User: The target is the HTH-type transcriptional regulator BetI from Alphaproteobacteria: MPKIGMEAVRKSALIHATIAEIGEAGTLDVTVSRIAKRAGMSSALAHHYFGSKEQMFLETMRFVLRQYGAAVRTNLAQAKTPQERIRAITDSSFDSSQFEREVIAAWLNFYVRALRSSETRRLLQIYARRLQSNLLHDLRKLLDDDCAEAAAQGLAALIDGFYIRAALQDSVPERERIKSMVGDYLNFWLERAHDGH

The starting binder is a nanobody: EVQLVESGGGLVQPGGSLRLSCAASGFFISFVDMSWVRQAPGKGLEWIGRIDTAGSTKYNPSLKSLVTISRDNSKNTLYLQMNSLRAEDTATYYCATGADEKVISRDSGYWGQGTTVTVSS

Here is the predicted structure of the unmutated complex.
Amino acid sequence: MPKIGMEAVRKSALIHATIAEIGEAGTLDVTVSRIAKRAGMSSALAHHYFGSKEQMFLETMRFVLRQYGAAVRTNLAQAKTPQERIRAITDSSFDSSQFEREVIAAWLNFYVRALRSSETRRLLQIYARRLQSNLLHDLRKLLDDDCAEAAAQGLAALIDGFYIRAALQDSVPERERIKSMVGDYLNFWLERAHDGH
Amino acid sequence: EVQLVESGGGLVQPGGSLRLSCAASGFFISFVDMSWVRQAPGKGLEWIGRIDTAGSTKYNPSLKSLVTISRDNSKNTLYLQMNSLRAEDTATYYCATGADEKVISRDSGYWGQGTTVTVSS
């Protein structure tokens, strides 16, 4: 039998350390040596598992995206109406596992890296297209096509905006207040459609 | 540092239920297969079951009706729900990475210190 769990745990520890280093250092220039030290292993062993710093960051990004997807699925399991489903999707961005200092810093780091990394940009583009598609699925049940597309883009931009603004905060973000503000934005679209579109 | 800490053990009457917790730190439990293993006094290690990264569970057939494994990724915590407990369920219960039905070794993967469950009248 292979060493079940040992490699996976060590990779997970490196990803955990990468997120923590990004959040603590507040810099784009986090080294493999610092990450490996935080994870309790040598730089040589860290390179064995990921090959390069760039691959380590990509795997960290894939993990963060996977955790986001799991949060969306969990929240959707409880949603019945199109409006509830849209709220399940947008609320997932602000759940405690997603909207905390280190994860927020990781997201900002990924966006900056996308300016120079086609692989990072591609992963973010896939995320953006999936978010847009998920929102549109239910928005088109409530709005005409043009309004649904605009509302979806606006919701995505608002989520991004709250992440950026949270990076300016010293205190724990008020997640429920943010969820309410995002909900109000959705409601403005729904009321506007009733009034004349 | 990778660490696993079990809790929730204690004395319970036959027929009772108990939920054990395993708090993980230094890694994400959602990234790895996680297992529960127990050791009754004077006995060897017995695999209880595992939960994989997709959330799919597999159980020891002799315990399948008695146990449920779950996890909460936001708390980085693994759970073992045990029902209809009997005296033979008295054991020290461990959470571990990587243990499965065919490979149960404290020398592979990471293990907690264990929490003791005593089932007695």
């Amino acid at each position: 039998m292979p060493k079940i769990g040992m490699e996976a745990v060590r990779k997970s520890a490196l990803i955990h350390a990468t997120i923590a280093e990004i959040g603590e250092a507040g810099t784009l220039d986090v080294t493999v040596s610092r990450i490996a030290k935080r994870a309790g292993m040598s730089s040589a062993l860290a390179h064995h598992y990921f090959g390069s710093k760039e691959q380590m960051f990509l795997e960290t990004m894939r993990f963060v995206l996977r955790q986001y997807g799991a949060a969306v699925r969990t929240n959707l399991a409880q949603a019945k109406t199109p409006q509830e489903r849209i709220r399940a999707i947008t609320d997932s961005s602000f759940d405690s596992s997603q909207f905390e200092r280190e994860v927020i810093a990781a997201w900002l780091n990924f966006y900056v890296r996308a300016l120079r990394s086609s692989e990072t940009r591609r992963l973010l583009q896939i995320y953006a297209r999936r978010l847009q598609s998920n929102l549109l699925h239910d928005l088109r049940k409530l709005l005409d096509d043009d309004c649904a597309e605009a509302a979806a883009q606006g919701l995505a931009a608002l989520i991004d905006g709250f992440y950026i603004r949270a990076a300016l905060q010293d205190s724990v973000p008020e997640r429920e207040r943010i969820k309410s503000m995002v909900g109000d934005y959705l409601n403005f679209w729904l009321e506007r459609a009733h009034d004349g579109h | 540092e990778v660490q696993l800490v079990e809790s929730g053990g204690g004395l319970v009457q036959p027929g009772g239920s108990l939920r054990l917790s395993c708090a993980a730190s230094g890694f994400f439990i959602s990234f790895v297969d996680m297992s529960w293993v127990r050791q009754a006094p004077g006995k060897g290690l017995e695999w209880i079951g595992r939960i994989d990264t997709a959330g799919s569970t597999k159980y020891n057939p002799s315990l399948k009706s008695l146990v449920t494994i779950s996890r909460d990724n936001s708390k980085n915590t693994l759970y073992l729900q045990m029902n209809s407990l009997r005296a033979e369920d008295t054991a020290t219960y461990y959470c571990a990475t990587g243990a499965d039905e065919k490979v149960i070794s404290r020398d592979s993967g990471y293990w907690g210190q264990g929490t003791t469950v005593t089932v007695s009248s």

Where do they meet?

Reply: The binder's CDR1 loop lies against helical target residues from A8 to I19, plus F63 and Q67, while CDR3 sits near target M6 and V9. Numbering is sequential along each chain, not an antibody scheme. All structures and outcomes here are computed predictions about the interface, not measurements.

User: The first step is F to Q at position 28 in CDR1. F28 touches target I15, H16, I19 and F63, with a backbone hydrogen bond to S12. Is the variant a stronger or weaker binder?

Reply: Much weaker, by prediction. No reliable pose emerges, probably because polar glutamine cannot replace a ring on this largely hydrophobic patch. The parent sequence, meaning the best so far, stays.

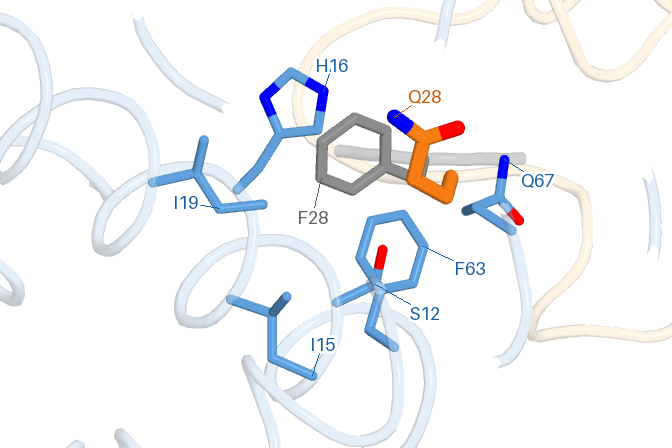
F to Q at position 28 (old side chain gray, new orange), with target I15, H16, I19 and F63 in blue. These views use one predicted model apiece and draw its polar contacts as dashes; the discussion ignores those that don't recur across predictions.

User: Predict the consequence of D to L at position 100 with Y to G at position 110, both in CDR3. D100 has no steady contact; Y110 rests on target M6 and V9.

Reply: Probably stronger engagement, and both replacements carry forward. L100 makes no lasting contact and G110 only grazes M6, but binder R106, D107 and G109 gain backbone hydrogen bonds with target K3 and I4. Removing the ring may let the loop settle closer, though neither replacement is tested alone.

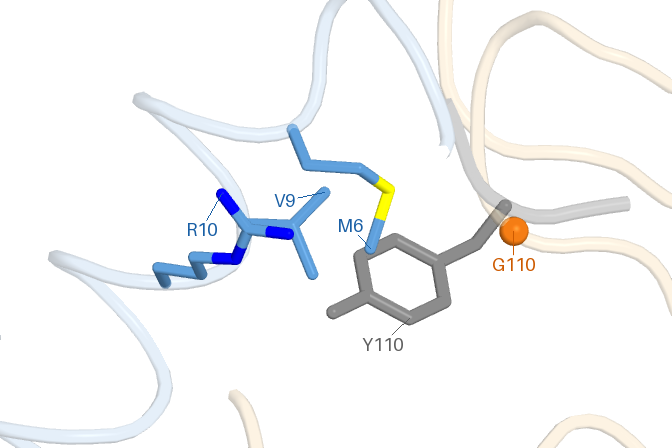
Y to G at position 110, near target M6, V9 and R10.

User: In CDR1, F31 contacts target K11, S12, I15 and F63. In what direction, if any, would F to W at position 31 move binding?

Reply: Sharply downward, in the model. W31 touches the same residues, but binder R106 loses its bond to target K3. The larger ring may shift the binder.

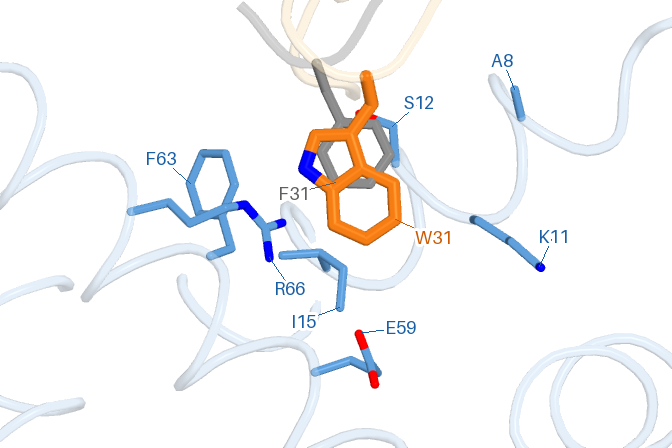
F to W at position 31, near target K11, S12, I15 and F63.

User: Will the target be bound less tightly after F to H at position 28, replacing the ring against its I15 and I19?

Reply: Yes, far less tightly, as predicted without any dependable pose. Histidine is aromatic, but probably too small and polar here.

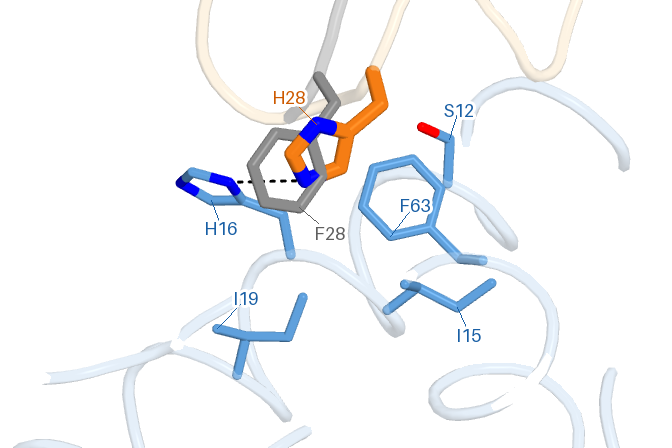
F to H at position 28, beside target I15, H16, I19 and F63.

User: Does F to D at position 31, replacing the ring against target K11, S12, I15 and F63, reduce binding?

Reply: No, it increases predicted binding, and D31 joins the parent sequence. It retains target F63 and forms a salt bridge with R66, while binder S108 reaches target I4. The charge pairing plausibly outweighs the lost packing.

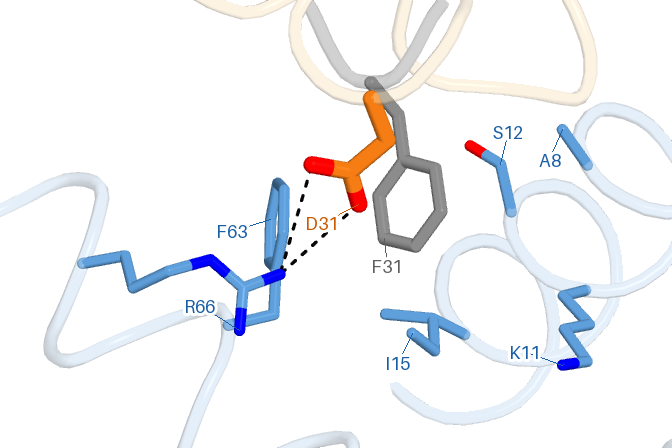
F to D at position 31, near target F63 and R66.

User: In CDR1, F27 covers target V9, S12 and A13. Would F to M at position 27 make the binder better?

Reply: Probably not; it looks worse. M27 keeps only S12, and binder S108 loses its packing against target I4. A flexible chain seems to cover this helix less well than a flat ring.

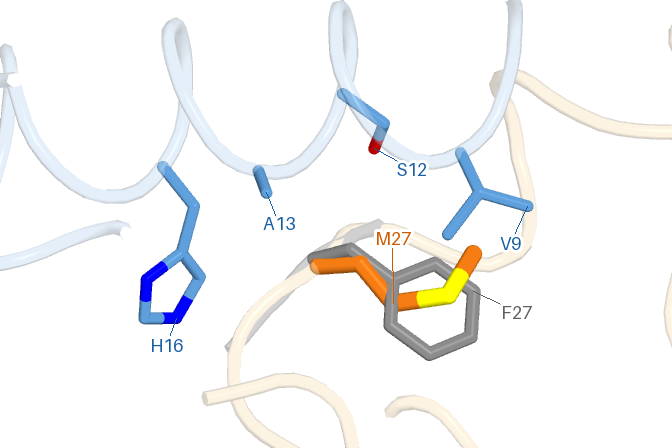
F to M at position 27, beside target V9, S12 and A13.

User: Binder G26 only brushes target A13 and H16. Is binding stronger or weaker with G to A at position 26?

Reply: Neither; it is predicted about on par, so G26 stays. Alanine makes the same faint contacts, and its methyl apparently adds little.

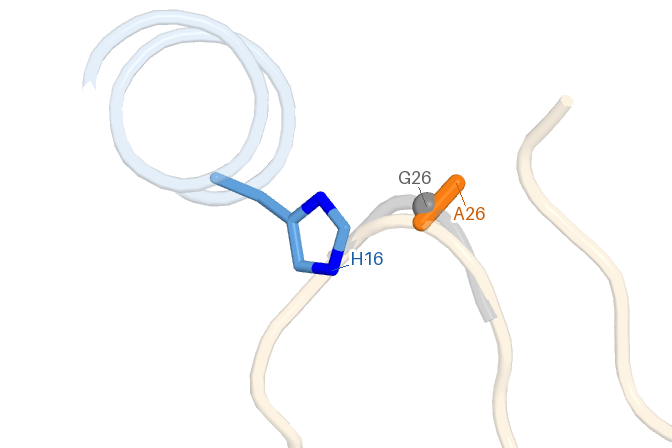
G to A at position 26, near target H16.

User: Predict the consequence of K to S at position 102 with S to P at position 108. In CDR3, K102 has no stable contact, while S108 touches target I4.

Reply: Probably much weaker engagement. Neither new residue holds a contact, and the loop's backbone bonds to target K3 and I4 disappear. Rigid proline may distort the loop, though this step cannot separate the two replacements.

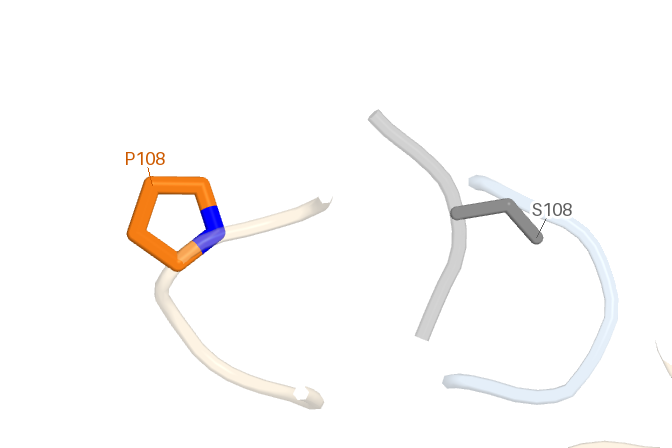
S to P at position 108, with the old binder laid onto the new pose and no target residue close enough to draw.

User: In CDR1, S30 hydrogen-bonds to target Q67. Which way, if any, would S to M at position 30 move binding?

Reply: Upward, by prediction, so M30 is kept. It lies against target F63, R66 and Q67. That broader packing probably repays losing the hydrogen bond and binder S108's hold on target I4.

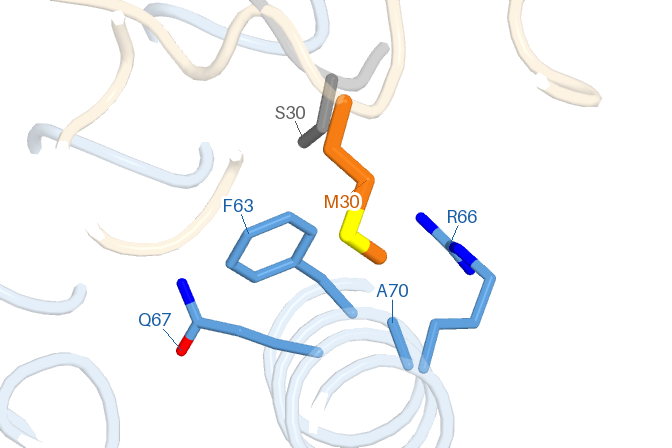
S to M at position 30, beside target F63, R66, Q67 and A70.

User: Binder S108 now just grazes target I4. Will the target be bound less tightly after S to Y at position 108?

Reply: No, about equally tightly in the model, so S108 stays. Tyrosine rests on target I4 and G5, but the added contact brings no clear benefit.

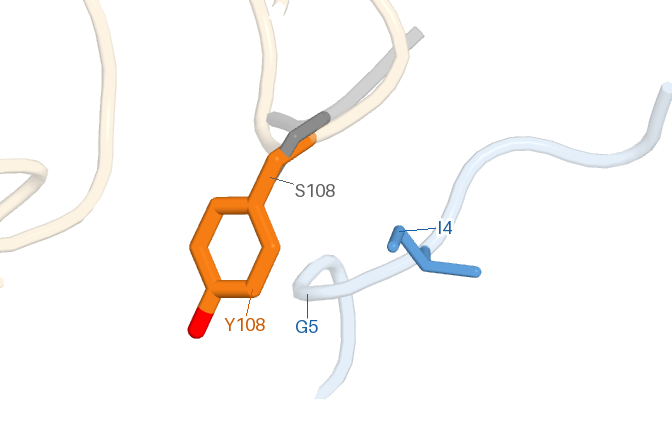
S to Y at position 108, beside target I4 and G5.

User: Does F to L at position 27, replacing the ring over target V9, S12 and A13, reduce binding?

Reply: Yes, predicted binding falls steeply. L27 touches only S12. Binder V2 leaves target V9, and binder D107 and G109 lose their bonds to target I4; a new backbone bond between binder E1 and target R38 does not compensate. Hydrophobicity alone seems insufficient here.

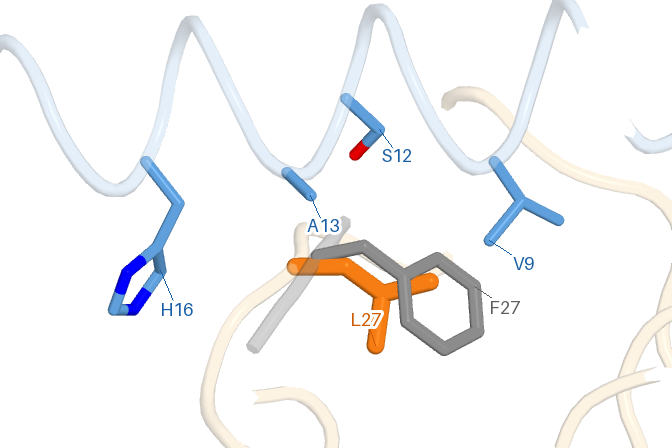
F to L at position 27, beside target V9, S12 and A13.

User: Would G to S at position 26 with F to M at position 27 make the binder better? G26 skims target A13 and H16; F27 covers V9, S12 and A13.

Reply: Probably not; it looks far worse. S26 still only skims, M27 keeps just S12, and binder V2's contact and the backbone bonds to target I4 vanish. Methionine alone hurts an earlier parent sequence, so it likely contributes; serine's share is uncertain.

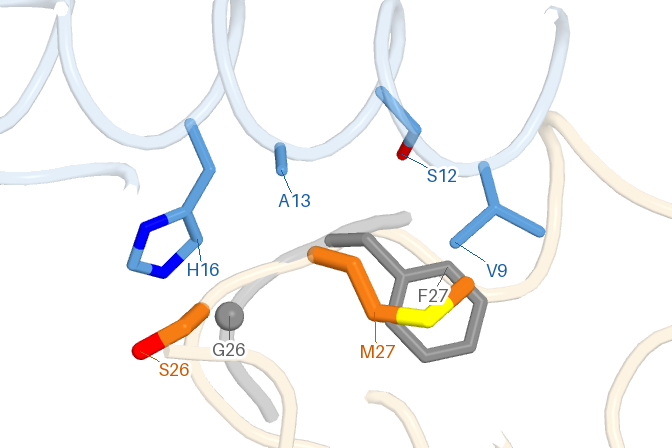
G to S at position 26 and F to M at position 27, near target V9, S12, A13 and H16.

User: Is binding stronger or weaker with G to V at position 26, where glycine lightly touches target A13 and H16?

Reply: Weaker, as modelled. Valine's contacts remain faint. Binder S25 gains a backbone bond to target H16, but binder V2 loses target V9, suggesting that the branched side chain displaces its surroundings.

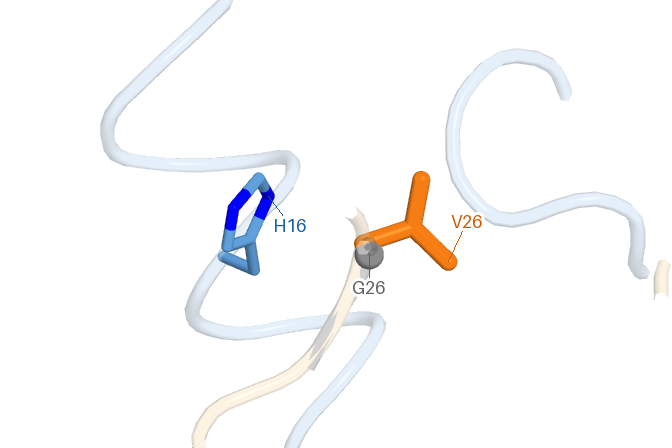
G to V at position 26, near target H16.

User: Predict the consequence of F to Y at position 28, where phenylalanine meets target I15, H16, I19 and F63.

Reply: Probably no change in engagement, so F28 stays. Tyrosine preserves those contacts and the backbone bond to target S12, presumably because it offers the same six-membered ring.

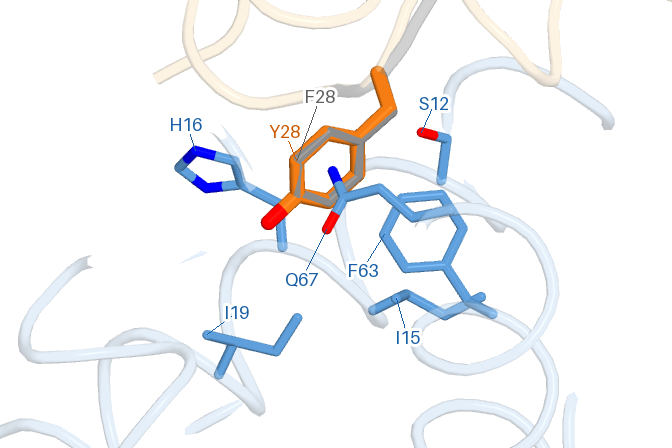
F to Y at position 28, beside target I15, H16, I19 and F63.

User: Which way, if any, would F to W at position 28 with M to N at position 30 move binding? F28 occupies that same patch; M30 contacts target F63, R66 and Q67.

Reply: Far downward, by prediction. W28 loses target I15 and N30 merely brushes F63 and Q67, although binder D31 gains packing and a hydrogen bond with target S12. Poorer packing at either position could be responsible.

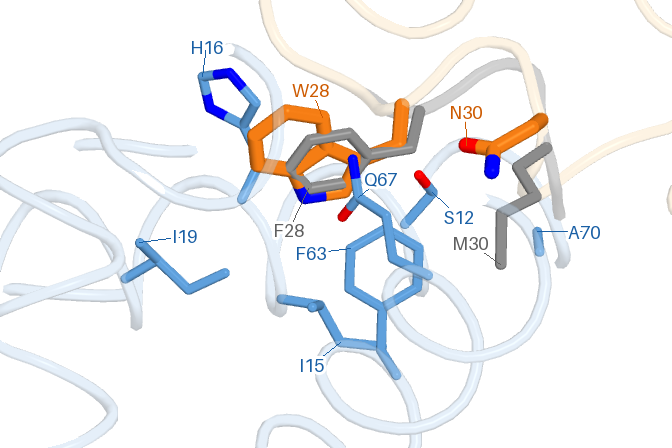
F to W at position 28 and M to N at position 30, near target I15, I19, F63 and Q67.

User: Will the target be bound less tightly after F to Q at position 27, replacing the ring on its V9, S12 and A13?

Reply: Yes, predicted binding is far weaker, with no trustworthy pose. A polar amide probably suits this mostly nonpolar surface poorly.

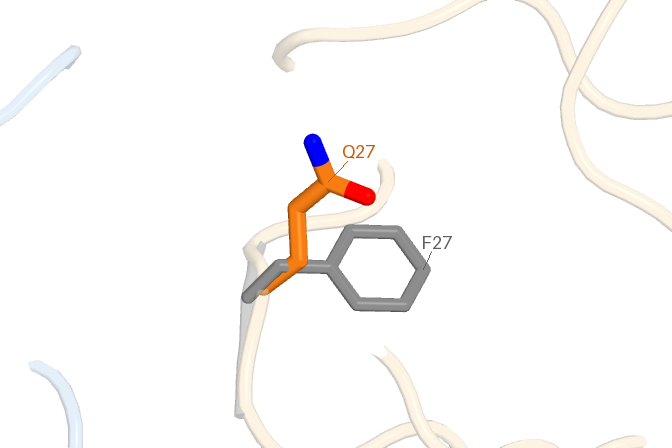
F to Q at position 27, with the old binder laid onto the new pose and no target residue close enough to draw.

User: Which design is best overall?

Reply: The one carrying M30, D31, L100 and G110, predicted to bind far better than the start, with a confidently modelled interface: EVQLVESGGGLVQPGGSLRLSCAASGFFIMDVDMSWVRQAPGKGLEWIGRIDTAGSTKYNPSLKSLVTISRDNSKNTLYLQMNSLRAEDTATYYCATGALEKVISRDSGGWGQGTTVTVSS

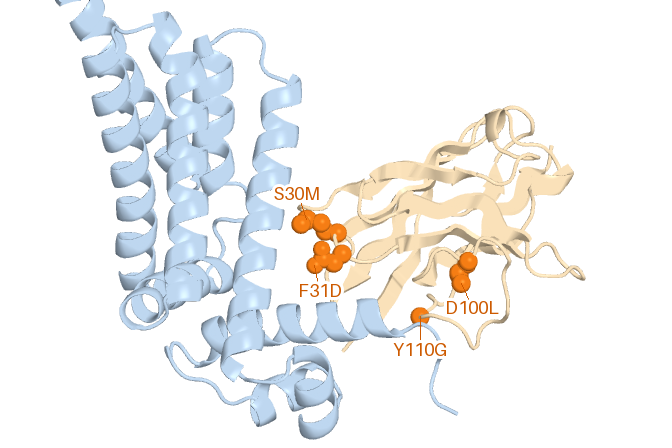
The final complex, with the target pale blue, the binder pale orange and changed side chains as orange spheres.

User: What does this target want from a binder?

Reply: The predictions favor two aromatic anchors in CDR1: F27 over target V9, S12 and A13, and phenylalanine or tyrosine at 28 against target I15, H16, I19 and F63. Beside them, they favor methionine's long chain at 30 and an aspartate at 31 pairing with target R66. CDR3 contributes mainly backbone bonds to target K3 and I4, which appear when L100 and G110 arrive together.

They disfavor nonaromatic replacements at binder position 27, glutamine or histidine at 28, tryptophan at 31, and valine at 26, where glycine or alanine fits. The pairs W28 with N30 and S102 with P108 also look best avoided.